Researcher: The target is bacterial NADH-quinone oxidoreductase subunit NuoE.

Target sequence: MEQEETLDLAPLYGVLNEYRTQHGAVIPVLQKAQELYGWLPREVLEIVAREMKVPLSQIYGVVTFYSQFYLSRRGRHVCRQCDGTACHVKGASRIIDTVENSLGIKAGETTPDYRVTFEVVYCLGSCGLAPVAMVDDRVVGHLVPESMVKLVNDLE

Starting minibinder: DENARMIKMMGRDAMEKSRSLMEELKEVIREHHHHYSEDDRRYMERLIRTLEKARQVLKNLLAMAEGMSEEDKEILRNFKKRMESEIEYFKKQ

In silico complex, binder last:
């Protein structure tokens, strides 16, 4: 983790205390923690694991699979490129490579100026529009590498 | 109750994604099993790894499924067993 300064953990312990009587409520606790910090820092996950007596590896196994959980600090814009069946067949890998190269980051990361977070997802439910991506909750279809790079570079 | 509802929804999502991935793998095998290109091999390997992650997710959700009915847990367990068989088959291709 690139956490240089002390994270304010008092709100997290407040959430853990709020859920004290709802034993086993790991998932709601993780959602609340993410609402507090905007993402799930490793230190936060470690505390949740310890306080709720759930192995950290089990928590990571779940949160790394679901796009609703953010394991990196988020940019002002979030771009989610689909690489599911229909999108993969129509060249999503090339779109991903081109966007990564253009932004200088890997999928799952955020640009250093916190402008854009780029993610790869496997289900957007819009197979008829493949290749498809979601840009700030807007679905964009029929993508090629050049059009996706232009969209991403135009985000302020 | 809140936890159980969330885990039920997350489990259903993981199962749907897994079904889609298994269908993709079966299609690639059906079309290319006599000659897999390097791209085919890499794609299949990535899909299998994603399926393995989804199987592990179902296992982890079951471990966190306090409040969930045994009927709902059994749905996840049965699907996980199906995945285990299918992944083993895919790895032999």
């Amino acid at each position: 983790m690139e956490q240089e300064e002390t994270l304010d953990l008092a709100p997290l312990y407040g959430v853990l205390n709020e859920y004290r009587t709802q034993h086993g409520a790991v998932i709601p606790v993780l959602q609340k923690a993410q609402e507090l910090y905007g993402w799930l820092p490793r230190e936060v996950l470690e505390i949740v694991a310890r306080e709720m007596k759930v192995p950290l590896s089990q928590i990571y196994g779940v949160v790394t699979f679901y796009s609703q959980f953010y394991l990196s600090r988020r940019g002002r814009h979030v771009c989610r490129q689909c690489d599911g069946t229909a999108c993969h067949v129509k060249g999503a890998s090339r779109i991903i490579d081109t966007v990564e190269n253009s932004l200088g980051i890997k999928a799952g990361e955020t640009t250093p100026d916190y402008r854009v977070t780029f993610e790869v997802v496997y289900c957007l439910g819009s197979c008829g529009l493949a290749p498809v991506a979601m840009v700030d909750d807007r679905v964009v279809g029929h993508l090629v590498p050049e059009s996706m790079v232009k969209l991403v570079n135009d985000l302020e | 109750d809140e936890n159980a509802r969330m885990i039920k929804m997350m489990g259903r999502d993981a199962m749907e994604k897994s079904r889609s991935l298994m269908e993709e793998l079966k299609e690639v095998i059906r079309e290319h099993h006599h000659h897999y290109s390097e791209d085919d091999r890499r794609y299949m390997e990535r899909l299998i790894r994603t399926l393995e992650k989804a199987r592990q997710v179902l296992k982890n959700l079951l471990a966190m499924a306090e409040g969930m009915s045994e009927e709902d847990k059994e749905i996840l367990r049965n699907f996980k067993k199906r995945m285990e068989s299918e992944i083993e088959y895919f790895k032999k291709q």

Modeller: All structures and outcomes here are computed predictions, not measurements.

Researcher: What does N3Q+M10A+N60G do to the binder?

Modeller: It is expected to hurt badly. Originally, N3 hydrogen-bonds to the backbone of target G24 and I27, M10 lies against target I27 and Y66, and N60 meets target Q58. The candidate cannot be placed reliably, so contacts cannot identify the cause. The start remains the working design.

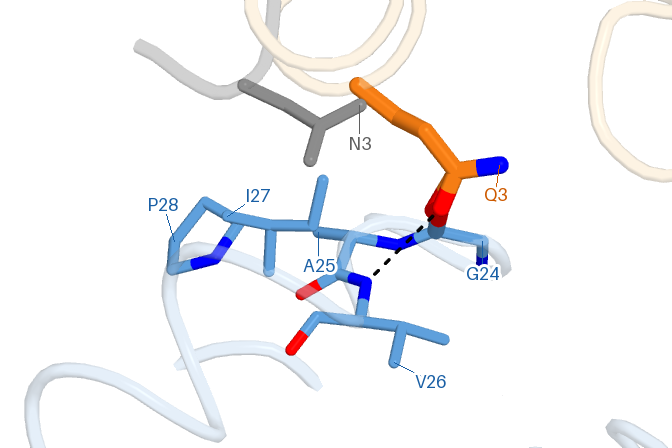
N3Q beside target G24 to P28, with the old side chain gray, the new one orange and target residues blue. Here and below, any dashes link polar atoms that lie close in one sampled model; a bond that most other predictions lack is treated as absent in the text.

Researcher: And E24N+N60A?

Modeller: This pair is predicted to be beneficial and enters the working design. In helix 1, N24 keeps the hydrogen bond to target T85; in helix 2, A60 still touches target Q58. A shorter, neutral partner may suit T85, though the contacts don't clearly explain the gain.

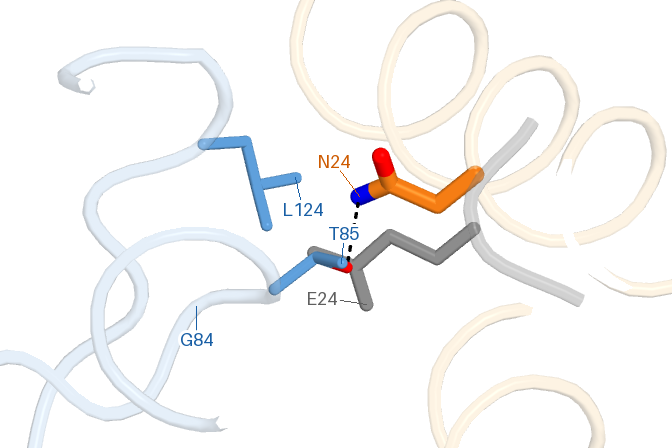
E24N with target G84, T85 and L124.

Researcher: What about Y43Q+A63Q?

Modeller: Affinity is expected to fall. In helix 2, Q43 hydrogen-bonds to target D83 and H88 but gives up tyrosine's bonding and packing with target T85. That loss may outweigh Q63's closer contact with target Q58.

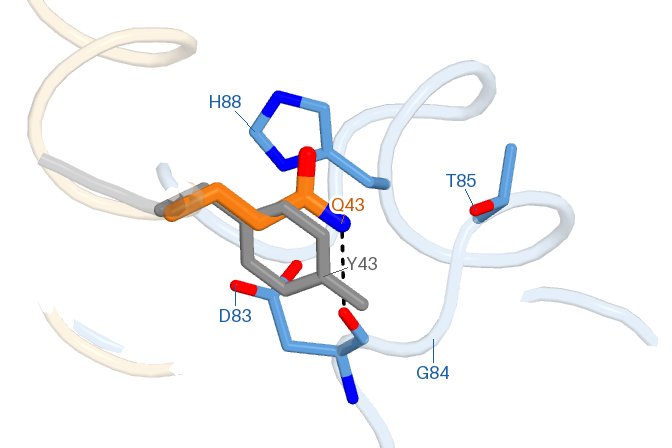
Y43Q near target D83, T85 and H88, with the old binder overlaid on the new pose.

Researcher: How does N3E+M6D+E66D fare?

Modeller: It is predicted to be strongly deleterious. M6 covers target I27, P28 and Q31, whereas D6 only grazes Q31. E3 loses target A25, and loop residue D66 leaves target G24. Carboxylates probably suit the nonpolar I27 and P28 poorly.

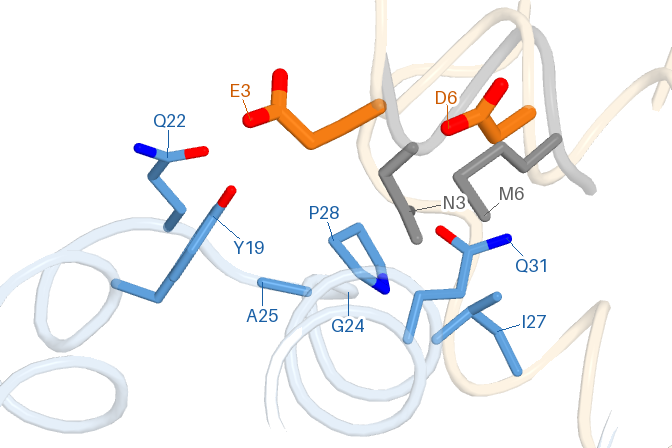
N3E+M6D around target A25, I27, P28 and Q31.

Researcher: And L21F+Y43L?

Modeller: That candidate is expected to hurt. F21 gains contact with target Y122, but L43 retains only target H88. As with glutamine, replacing tyrosine removes its bonds to target T85, a plausible shared cost.

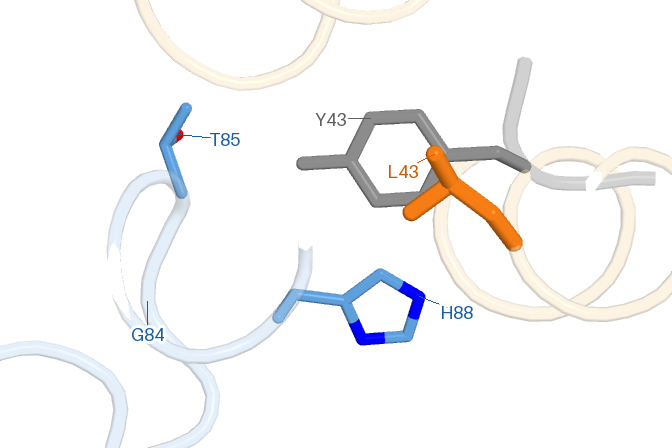
Y43L beside target G84, T85 and H88.

Researcher: What happens with N3D+M10I+R46N?

Modeller: A large drop in affinity is expected. It alters N3, beside target A25 and P28; M10, against target I27 and Y66; and R46, which only skims the target. No dependable binding arrangement emerges, leaving the cause unresolved.

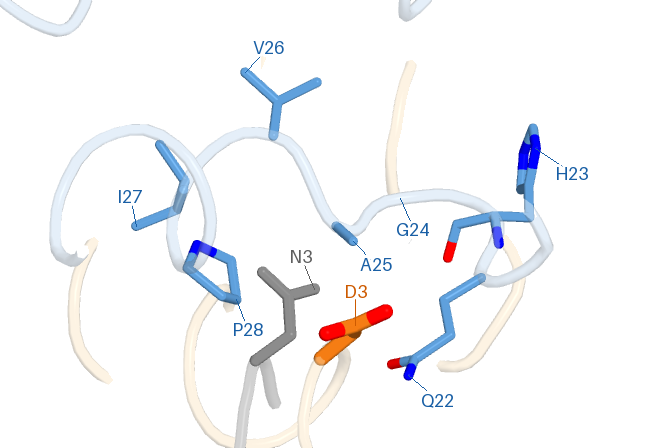
N3D with target Q22 to P28.

Researcher: And A14L+L61F+M64N?

Modeller: This is also predicted to be severely deleterious. A14 sits against target F65, L61 brushes target V62 and Y66, and M64 covers a greasy patch including target V26, I27, I59 and V62. The new placement is uncertain, so crowding at 14 and 61 or unwelcome polarity at 64 remain guesses.

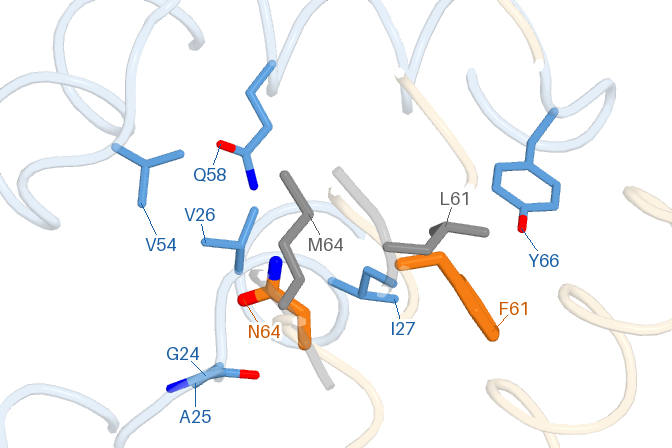
L61F+M64N near target V26, I27, Q58 and Y66.

Researcher: What about M10A+D13E+E31R?

Modeller: These substitutions are expected to help, and all carry forward. A10 keeps target Y66 but loses target I27. The longer E13 reaches target S67, hydrogen-bonding to its side chain and backbone, while R31 newly meets target V89. Those gains along helix 1 may offset the smaller alanine, which is evidently tolerable in this combination.

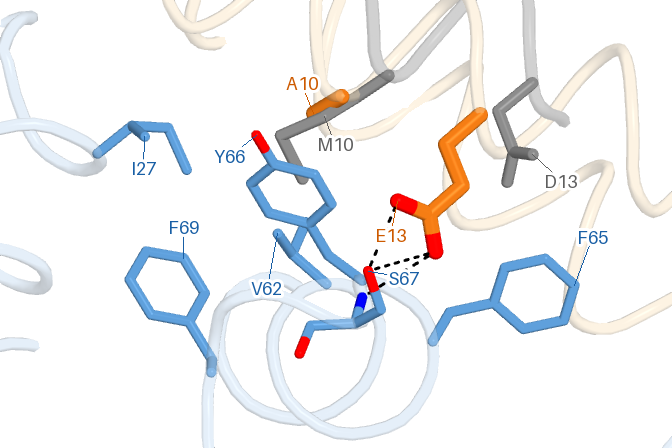
M10A+D13E with target I27, Y66 and S67.

Researcher: And N3Q+H32Y?

Modeller: The pair is expected to reduce affinity. Where N3 touches only target P28, Q3 adds hydrogen bonds to the backbone of target G24, V26 and I27. Loop residue Y32 also settles closer against target V89. These richer contacts don't explain the decline.

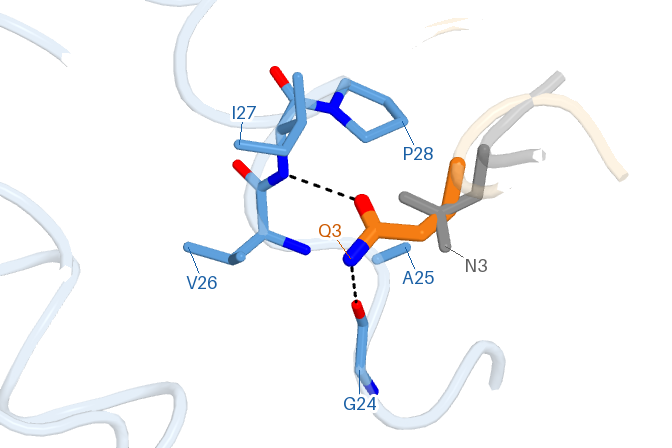
N3Q alongside target G24 to P28.

Researcher: How about S20V+D40E+A63G?

Modeller: It is expected to enhance affinity and becomes the working design. V20 trades serine's bond to the target Y122 backbone for packing across target Y122, C123 and L124, a surface that plausibly prefers a nonpolar partner. E40 releases target H88, but binder D39 takes over that hydrogen bond. G63 makes no lasting contact.

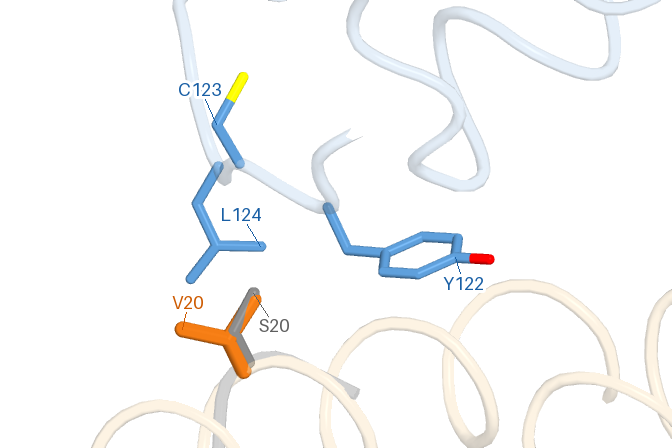
S20V beside target Y122, C123 and L124.

Researcher: And K17F+Y43F+L47M?

Modeller: That is expected to hurt considerably. F17 loses lysine's hydrogen bond to the target F65 backbone. F43 keeps the ring's packing but lacks the hydroxyl for bonding to the backbone of target D83 and T85, and M47 loosens contact with target Y122. Packing alone may not replace those polar links.

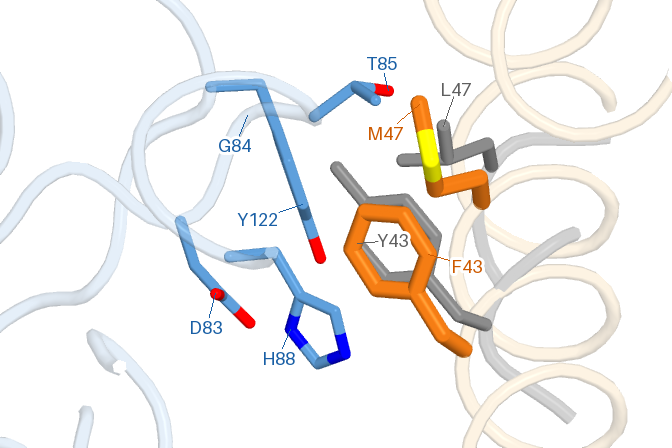
Y43F+L47M with target D83, T85, H88 and Y122.

Researcher: What does A10L+R46N+M64W do?

Modeller: It is predicted to be beneficial, so all three are kept. M64 by now touches only target V26 and I27; tryptophan's broad ring also reaches target G24, V54, Q58, I59 and V62. L10 recovers target I27, and N46 exchanges a salt bridge with target D83 for a hydrogen bond to target Y122. Fuller hydrophobic coverage may explain the gain, even as E13 loses target S67.

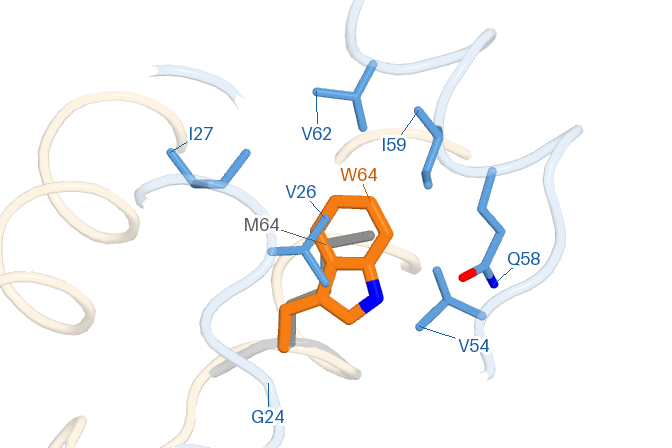
M64W among target V26, I27, V54, Q58, I59 and V62.

Researcher: And M6V+E13R+W64Y?

Modeller: Lower affinity is expected. V6 gives up target P28 and Q31, and R13 shifts from target Y66 to Q68. Y64 hydrogen-bonds to target Q58 but no longer reaches target V54, I59 or V62, suggesting that the smaller side chains leave too much surface uncovered.

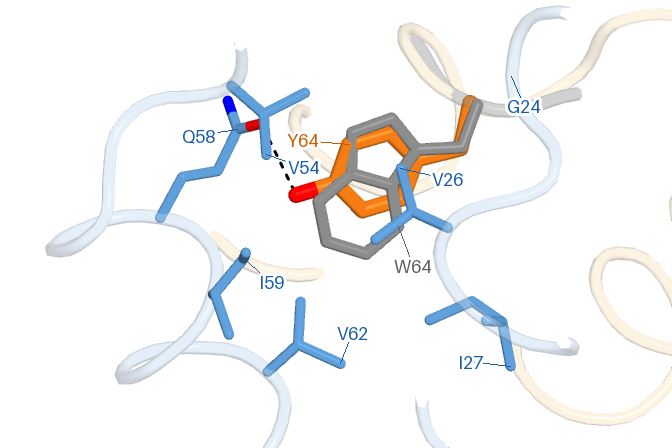
W64Y near target V26, I27, V54 and Q58.

Researcher: What about M6L+N24M+W64M?

Modeller: This candidate is predicted to be highly deleterious. L6 preserves methionine's partners, but M24 forfeits the hydrogen bonds to target T85, and M64 loses target G24 and V54. Either loss could contribute.

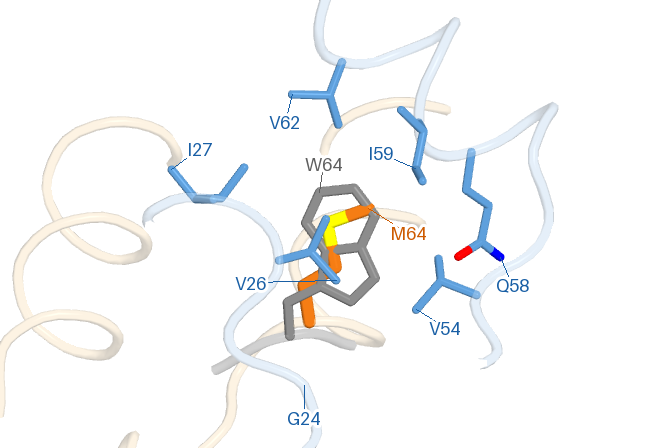
W64M with target G24, V26, I27 and V54.

Researcher: And M6Q+E13M+W64F?

Modeller: It is expected to hurt. Q6 hydrogen-bonds to target Q31 but leaves target I27 and P28, while M13 stays against target Y66. F64 misses target Q58, I59 and V62, so an aromatic ring alone may not be enough.

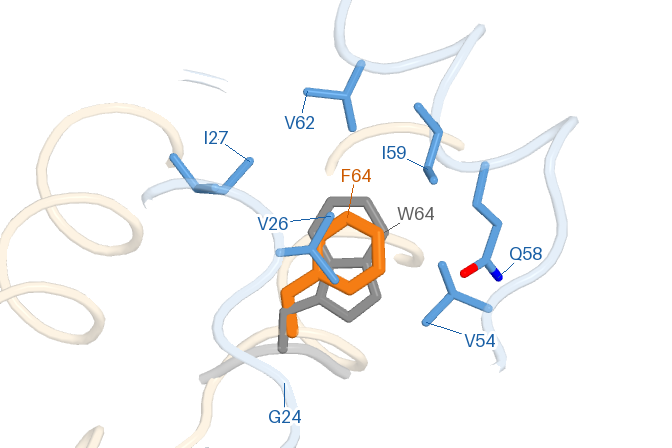
W64F beside target V26, V54, Q58, I59 and V62.

Researcher: How does E23M+E27S+D39T fare?

Modeller: The prediction is that it is deleterious. M23 loses target L124, S27 still meets target T85, and T39 gives up aspartate's hydrogen bond to target H88. Binder R31 also leaves target V89, so several losses may add up.

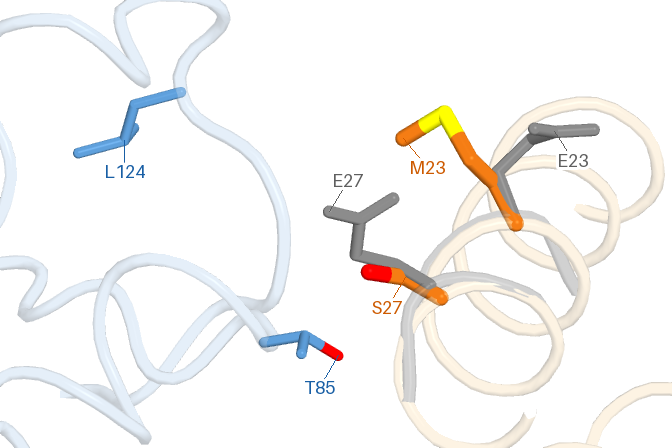
E23M+E27S with target T85 and L124.

Researcher: And L10I+R31I+L61E?

Modeller: Affinity is expected to drop sharply. I10, branched closer to the backbone, loses target I27, and I31 loses target V89. E61 also leaves target I27, hydrogen-bonding to target Y66 instead. A charge in these largely nonpolar surroundings is probably costly.

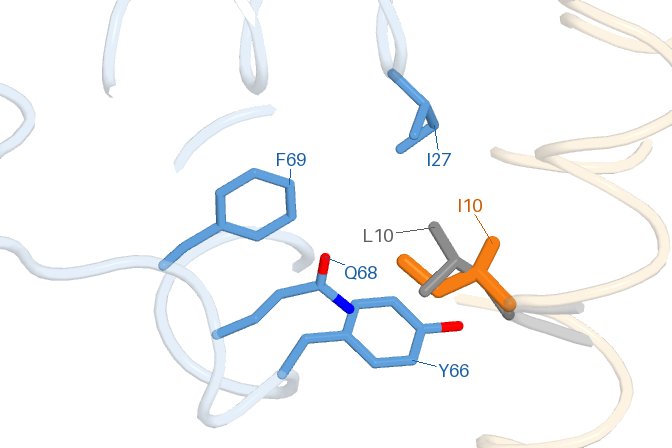
L10I near target I27, Y66, Q68 and F69.

Researcher: What about N24D+W64M?

Modeller: It is expected to reduce affinity greatly. Although similar to asparagine in size, D24 disengages from target G84 and T85, perhaps because its charged side chain cannot donate a hydrogen bond. M64 again covers less than tryptophan. Both W64M candidates also change N24, so the effects cannot be separated.

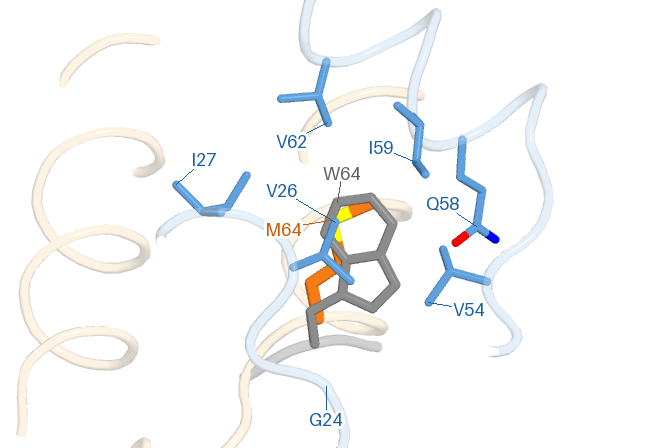
W64M among target G24, V26, V54 and V62.

Researcher: Which design comes out best overall?

Modeller: The working design carrying M10L+D13E+S20V+E24N+E31R+D40E+R46N+N60A+A63G+M64W, which is predicted to bind far better than the start.

Final sequence: DENARMIKMLGREAMEKSRVLMENLKEVIRRHHHHYSEDERRYMENLIRTLEKARQVLKALLGWAEGMSEEDKEILRNFKKRMESEIEYFKKQ

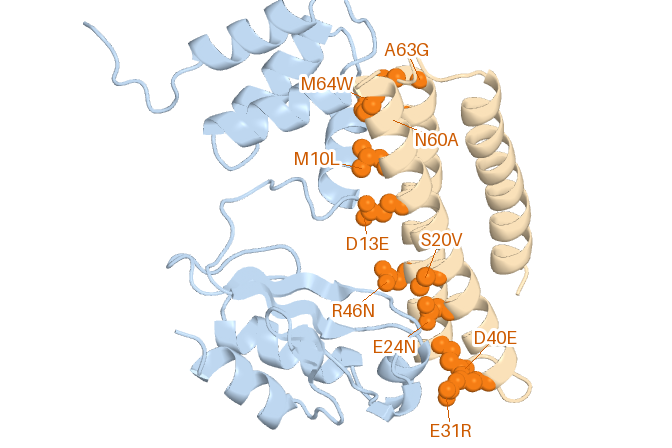
The whole final complex, with the target pale blue, the binder pale orange and side chains that differ from the start as orange spheres.

Researcher: What does this target want from a binder?

Modeller: Substitutions come in groups here, so individual preferences are inferences. The predictions favor generous hydrophobic coverage around target I27, supplied by binder M6, L10, L61 and the broad W64, plus a compact nonpolar residue at binder position 20 against target Y122 to L124.

They also favor specific polar links: the neutral amide of N24 to target T85, the hydroxyl of Y43 to target D83 and T85, K17 to the target F65 backbone, and D39 to target H88.

They disfavor acidic residues at binder positions 6, 24 and 61, smaller replacements for W64, and loss of the Y43 hydroxyl. Extra hydrogen bonds alone, as with binder Q3, do not guarantee higher predicted affinity.